Target, the sulfurtransferase TusB from Pseudomonadota: MILHTVNKSPSTSNTLQECLYSASSGDSVLFIEDGVYGATSAFKERLRDDLSYFVLQNDAAARGLSACLLTGQCQPVDYSGFVELTEQADSVCSWF

Starting design, a 79-residue minibinder: GPSISVELKKVGDKFKALVRDASRPNEVVEYDVTIKGNIVTLTNPDSGEIMEARGQKLPDAPKKGRLVYAFSELKIVKQ

The predicted pose of the binder on its target:
């Protein structure tokens, strides 16, 4: 299981789409920085059903997105949860 | 331009970085990894290319036995 981190908005780059093409079933995706826009309802239809999704709470809150997050499909995590995700993964793949 | 992905893999007590350009997903370039604090240096042993990745908001220091990477910047510092 690979943990993918995505740091760019799907409205400004293809980074999320490219990550989703590469991910294997059962992988996890963590939205960080501007990537947190990918965890909103506007991009729900781009997400795969066979992946686990997480969003860094501090980055979403900093962008005023806390009320727009896809609850039930994307689990909010704090920095401690981020650390736990990296420890549980076999490897971490960062997307730029 | 196409995204770049950096996968950090633990090999024994060290790390290797697998770097891919999304436009050529079958082409993988392996970089040597040096970590000092929040700075991760990737060195291509064949070309000598050096990249730096930096974690913003990484824990101030890795907790004992924990390894955390949040690459928020990637920058070529030597070609």

The site combines TusB's last strand, Val92 to Phe96, with helical surfaces around its Glu18 and from its Tyr79 to Glu87. The binder's first strand pairs with that target strand through backbone hydrogen bonds from Ile4, Val6 and Leu8, while its sixth strand rests against target Phe82 and Phe96. All structures and outcomes here come from a model's predictions of the interface, not from measurements. Each step mutates the best design so far, called the parent.

P2N is predicted to be harmless. Pro2, in the binder's opening loop, only grazes target Glu18, and asparagine finds no lasting partner. Binder Ser3 loses a hydrogen bond to the backbone of target Phe96 at no evident cost. The parent stays.

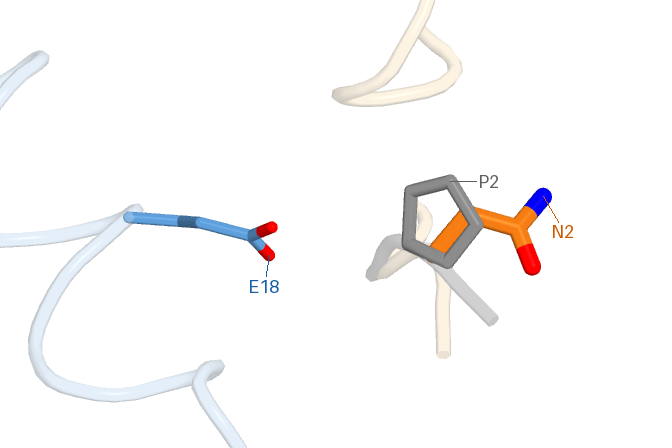
P2N beside target Glu18, with the old side chain gray, the new one orange and target residues blue. The close-ups each come from a single predicted structure, whose polar contacts are dashed; the text follows the consensus of the predictions, so the two can differ.

A22E+L74D comes out behind in the prediction. The binder's loop residue Ala22 lay against target Glu18, and its sixth-strand Leu74 against target Phe96; now the binder cannot be placed reliably. Charge repulsion at the first site or lost hydrophobic packing at the second could be responsible.

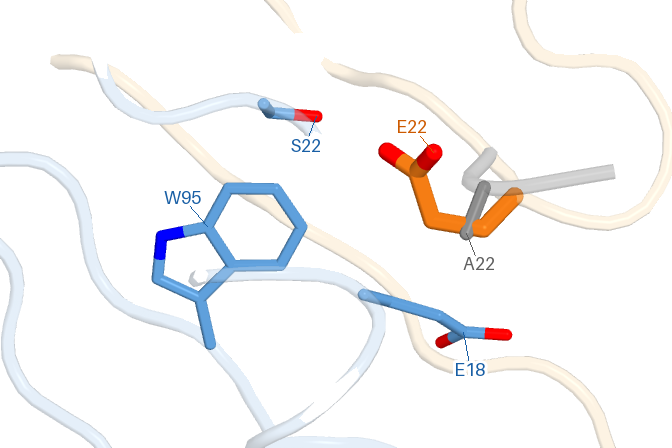
A22E with target Glu18, Ser22 and Trp95.

With A22L, predicted affinity falls. Alanine's contact with target Glu18 gives way to an uncertain pose. Leucine is uncharged, so size may be the problem here.

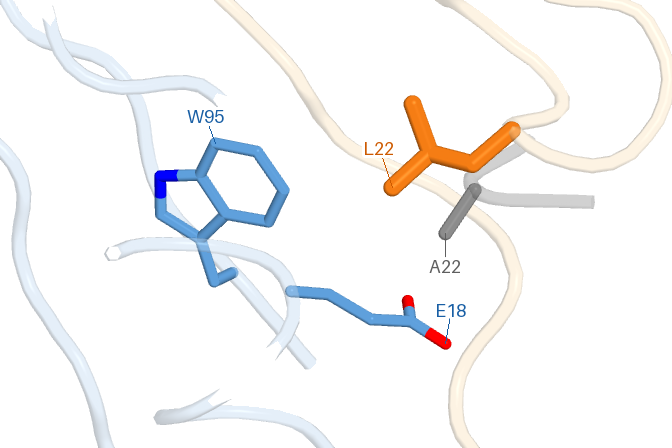
A22L with target Glu18 and Trp95.

Y69R comes out level in the prediction. On the sixth strand, tyrosine only brushed target Phe82 and Val92, whereas arginine forms salt bridges to target Glu33 and Asp59 and lies against Tyr79 and Phe82. However, the pose shifts, and binder Arg66 loses its salt bridge to target Glu87. Gains and losses may cancel, and the mutation is not kept.

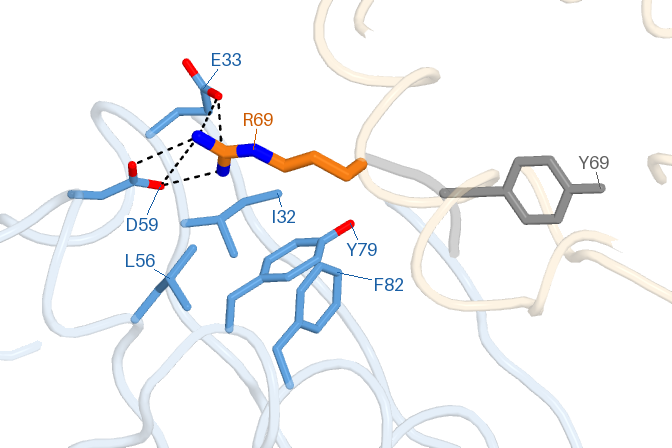
Y69R near target Glu33, Asp59, Tyr79 and Phe82, with the old binder laid onto the new pose.

S3Q+V6W is predicted to be very harmful. The binder's Ser3 hydrogen-bonded to target Thr15 and Glu18, while its Val6 paired with target Ser94 and touched Phe96. No dependable pose remains. Either larger side chain might crowd the strand pairing.

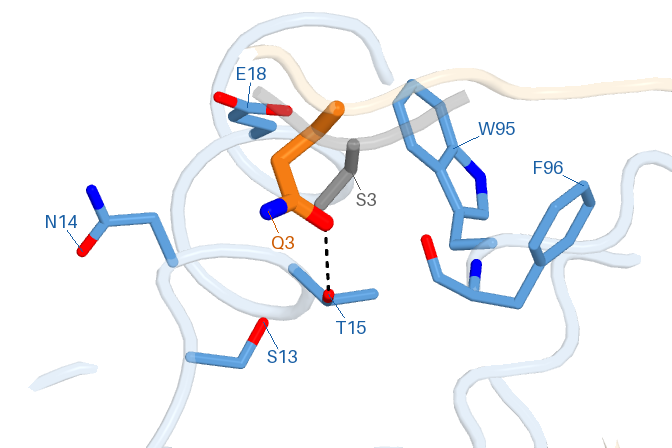
S3Q with target Thr15, Glu18, Trp95 and Phe96.

E7S lowers predicted affinity. Glu7, on the binder's first strand, hydrogen-bonded to target Ser91 and leaned on Cys93. Serine may be too short to do the same, though the new placement is too uncertain to tell.

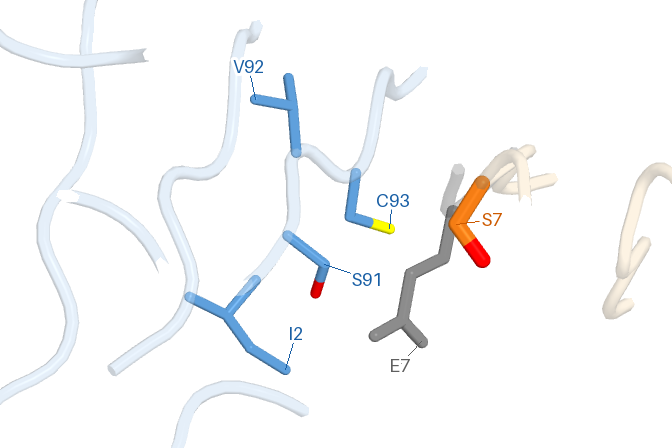
E7S with target Ile2, Ser91, Val92 and Cys93.

S5F+L74Y comes out far behind in the prediction. Binder Ser5 sat against target Trp95, and binder Leu74 against target Phe96. With rings at both positions, the model settles on no clear arrangement, so an aromatic neighbour need not mean there is room for another ring.

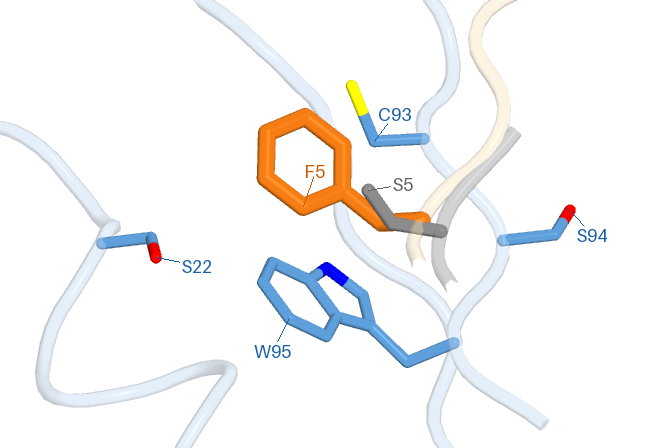
S5F with target Ser22, Cys93, Ser94 and Trp95.

A70M raises predicted affinity sharply. From the sixth strand, alanine reached only target Phe82; methionine keeps that contact and extends to target Ile32 and Leu56. Its flexible, nonpolar chain probably fills a hydrophobic recess that alanine left open. Although binder Ser3 loses its bond to the backbone of target Phe96, this design becomes the parent.

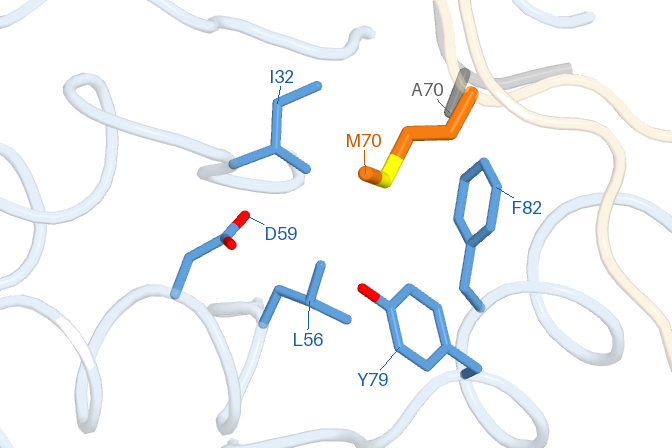
A70M with target Ile32, Leu56 and Phe82.

With E7W, predicted affinity falls steeply. Glutamate's contacts with target Ser91 and Cys93 give way to an unresolved pose. Both a smaller and a larger replacement have now fared worse, suggesting that glutamate's combination of reach and polarity matters.

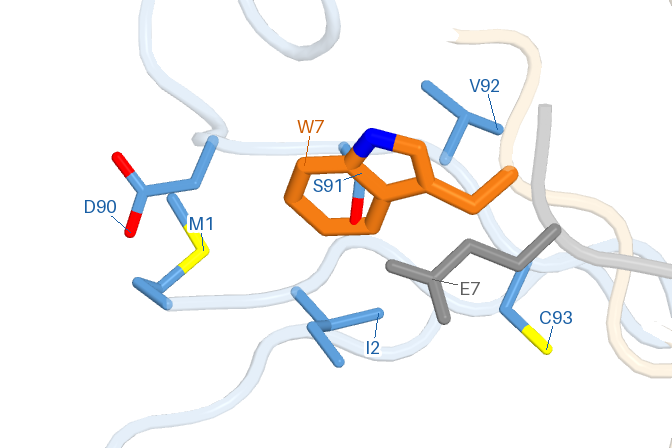
E7W laid onto the earlier design's pose, near target Ser91, Val92 and Cys93.

L58W+M70Y is predicted to be strongly harmful. In the binder's loop, Trp58 keeps leucine's partners, target Tyr79, Phe82 and Val83. Binder Tyr70 still meets target Ile32 and Phe82 but misses Leu56, and binder Ser72 loses a hydrogen bond to target Glu33. A rigid ring may fit the recess poorly, but neither mutation is tested alone.

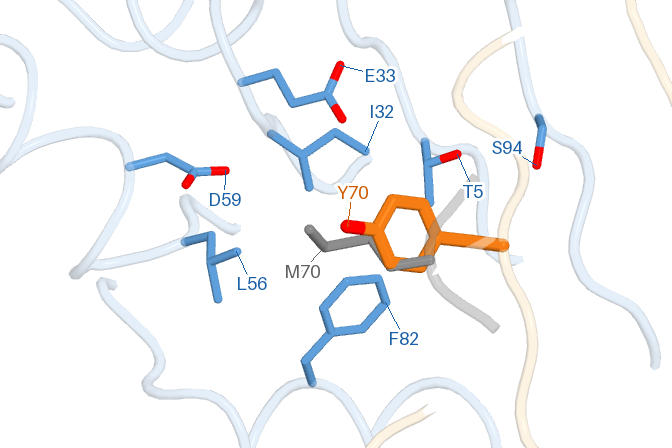
M70Y with target Ile32, Glu33, Leu56 and Phe82.

The prediction puts K64R+L74W far behind. The binder's loop position 64 skims target Glu87 with either side chain, and its Trp74 meets target Phe96 as leucine did. Elsewhere, binder Pro59 gains target Tyr79, while binder Met70 loses target Leu56. Added bulk may unseat the methionine, though the blame cannot be divided.

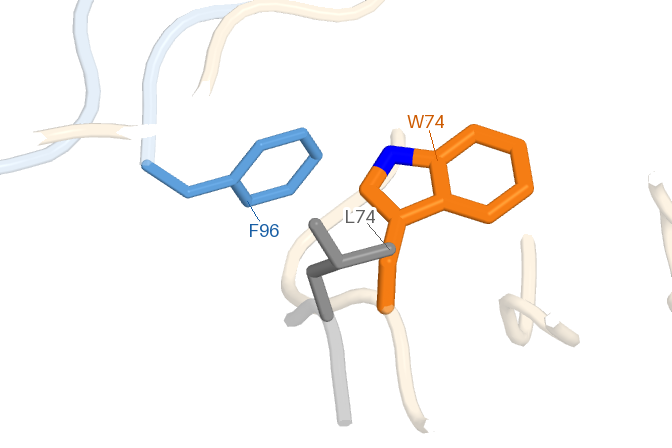
L74W with target Phe96.

S5F alone causes a large fall in predicted affinity. Phenylalanine keeps serine's contact with target Trp95 and adds Cys93, but binder Glu7 loses that cysteine, and binder Leu8 loses its backbone bond to target Val92. The ring appears to pry open the end of the strand pairing.

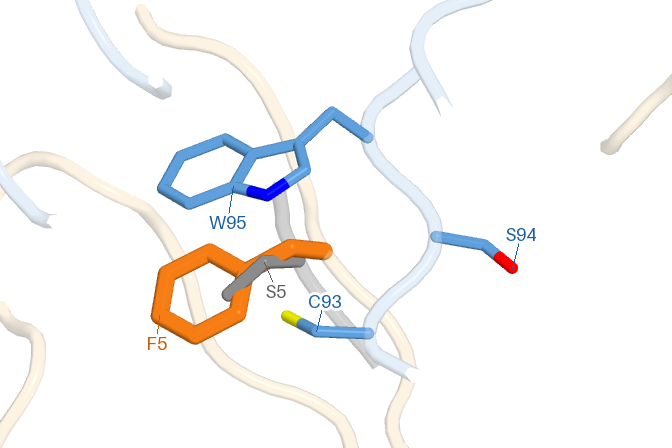
S5F with target Cys93, Ser94 and Trp95.

A53L is predicted to be helpful. Ala53, on the binder's fifth strand, had no stable target partner. Leucine reaches target Phe96, joining binder Val6, Phe71 and Leu74 and plausibly completing a nonpolar enclosure for the ring. The parent now carries A70M+A53L.

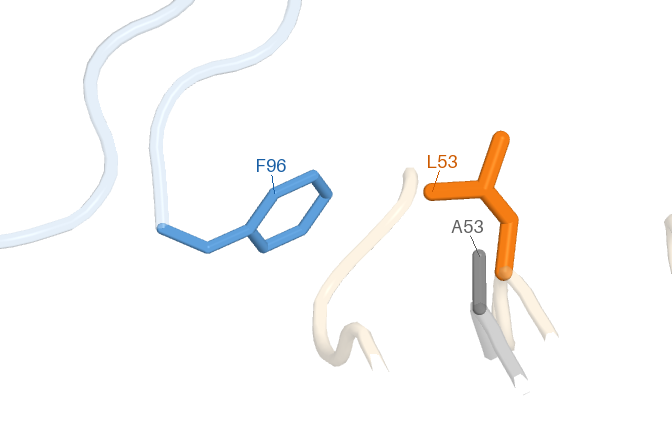
A53L with target Phe96.

D60Y leaves predicted affinity about where it was. The loop aspartate made no lasting target contact; tyrosine touches target Val83, and binder Met70 picks up target Tyr79. These extra contacts bring no clear benefit, and the parent is unchanged.

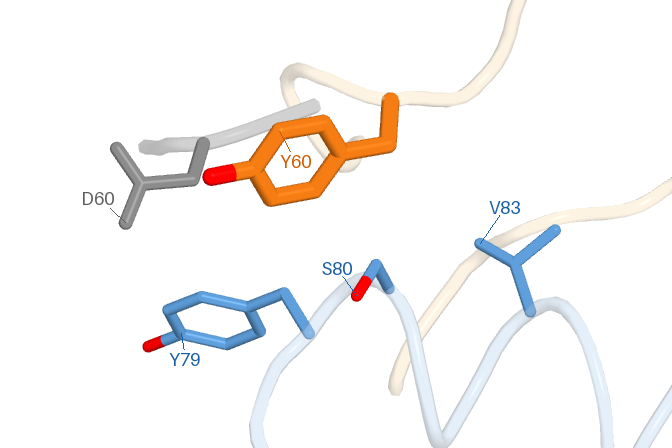
D60Y near target Tyr79, Ser80 and Val83, with the old binder laid onto the new pose.

V6N comes out far behind in the prediction. Valine paired with target Ser94 and touched Phe96, but asparagine lies by target Phe82 and Val92. Binder Ile4 now pairs with target Ser94, and binder Ser3 lets go of target Thr15. The strand seems to slip out of register once its nonpolar anchor turns polar.

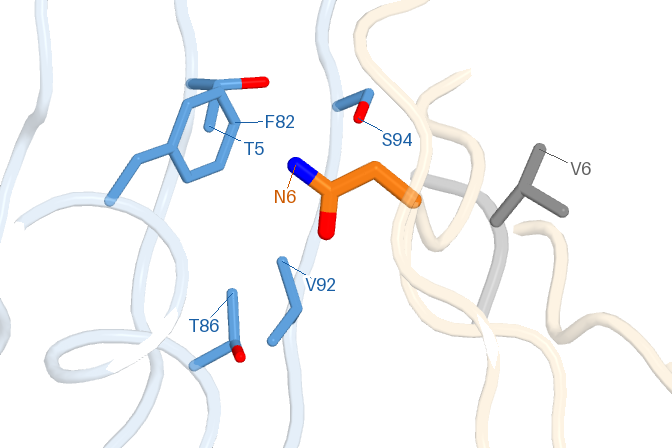
V6N near target Phe82, Val92 and Ser94, with the old binder laid onto the new pose.

A22R is predicted to be very harmful. Where alanine simply touched target Glu18, arginine forms a salt bridge with it, lies on target Trp95 and bonds to the backbone of Phe96. Meanwhile binder Ser3 loses target Thr15 and its backbone bond to target Glu18. Crowding of the binder's opening loop would fit all the larger residues tried at position 22.

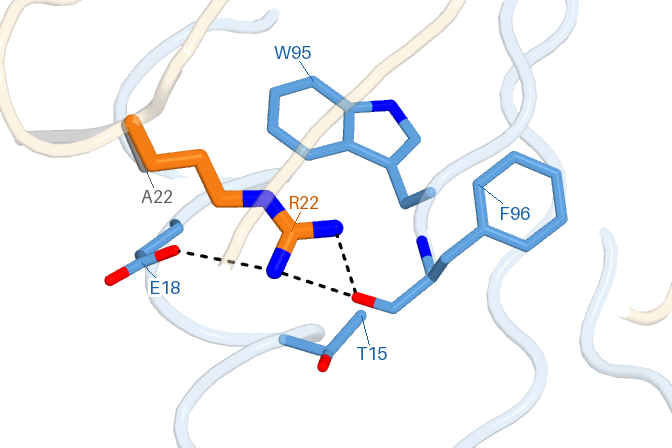
A22R with target Thr15, Glu18, Trp95 and Phe96.

With G37D+K57P, predicted affinity rises, and both mutations enter the parent. Neither position 37, in a binder loop, nor 57, on its fifth strand, holds a target contact before or after, so contacts do not explain the gain. Replacing glycine or introducing proline can stiffen a backbone, but that is conjecture here.

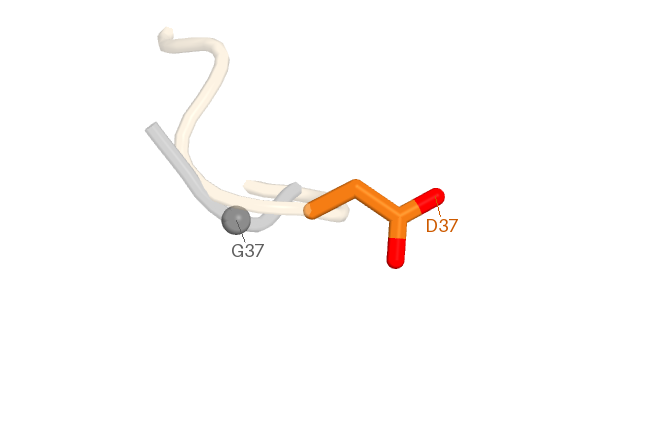
G37D, with no target residue close enough to draw.

K63R+F71I lands far behind in the prediction. The binder's loop residue Lys63 had a salt bridge to target Glu87, which arginine does not keep. Binder Ile71 touches target Phe96 as phenylalanine did, yet binder Met70 loses target Leu56. The missing charge pair, the altered packing or both may account for the drop.

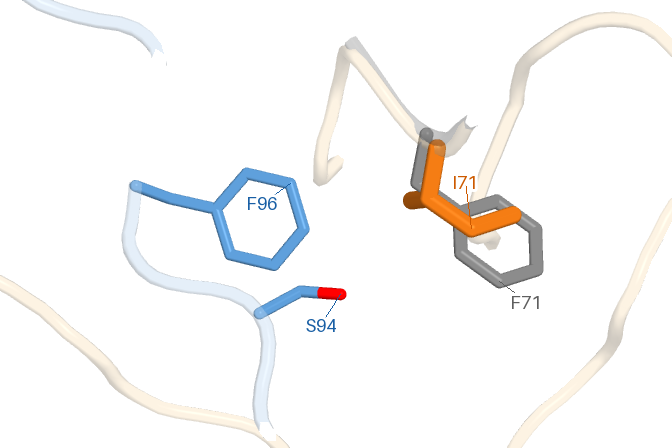
F71I with target Ser94 and Phe96.

S5W+P59W sharply lowers predicted affinity. Like phenylalanine, tryptophan at position 5 touches target Cys93 as well as Trp95, and the backbone bond from binder Leu8 to target Val92 again disappears. In the binder's loop, Trp59 gives up proline's contact with target Tyr79, and binder Ser72 loses its bond to target Glu33. Both mutations could contribute.

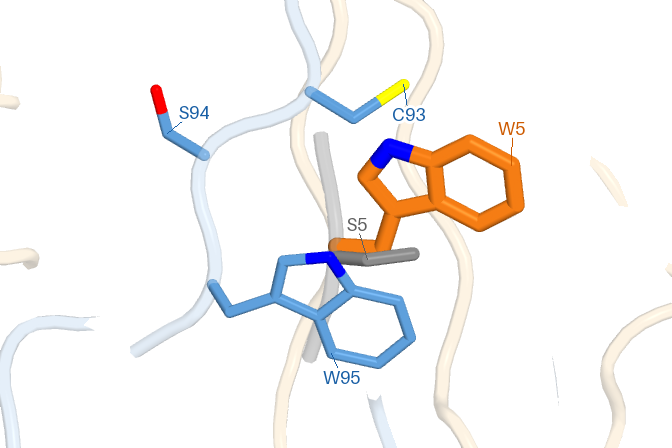
S5W with target Cys93, Ser94 and Trp95.

The best design carries G37D+A53L+K57P+A70M and comes out far ahead of the start in the prediction, with a confidently modelled interface: GPSISVELKKVGDKFKALVRDASRPNEVVEYDVTIKDNIVTLTNPDSGEIMELRGQPLPDAPKKGRLVYMFSELKIVKQ

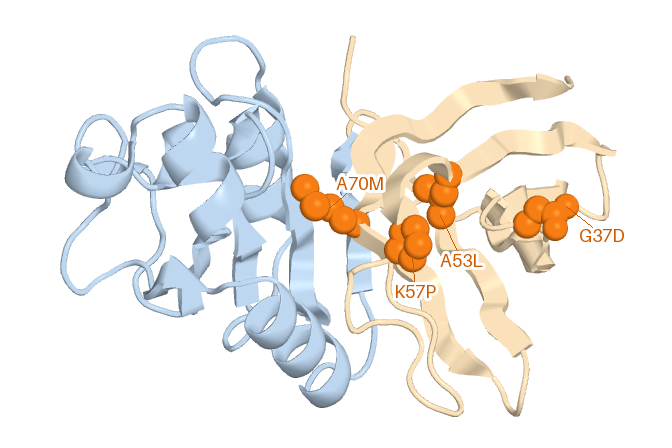
The whole final complex, with the target pale blue, the binder pale orange and side chains that differ from the start as orange spheres.

Against TusB, the predictions favor an intact backbone pairing of binder positions 4, 6 and 8 with target Phe96, Ser94 and Val92. Around it they prefer small residues at binder positions 5 and 22, a nonpolar valine at 6 and glutamate at 7, with Ser3 free to bond to target Thr15 and Glu18.

They also favor nonpolar side chains that reach two hydrophobic patches: methionine at 70 for target Ile32, Leu56 and Phe82, and leucine at 53, alongside binder Phe71 and Leu74, for target Phe96. Binder Leu58 and Pro59 cover the helix bearing target Tyr79, and binder Lys63 and Ser72 add polar links to target Glu87 and Glu33. Asp37 and Pro57 in the binder are favored as a pair, for reasons unknown. The changes to avoid are extra bulk at 5 or 22, a polar residue at 6 and, less certainly, large rings at 70 or 74. In these predictions, new contacts do not make up for disturbing the paired strand or the seating of Met70.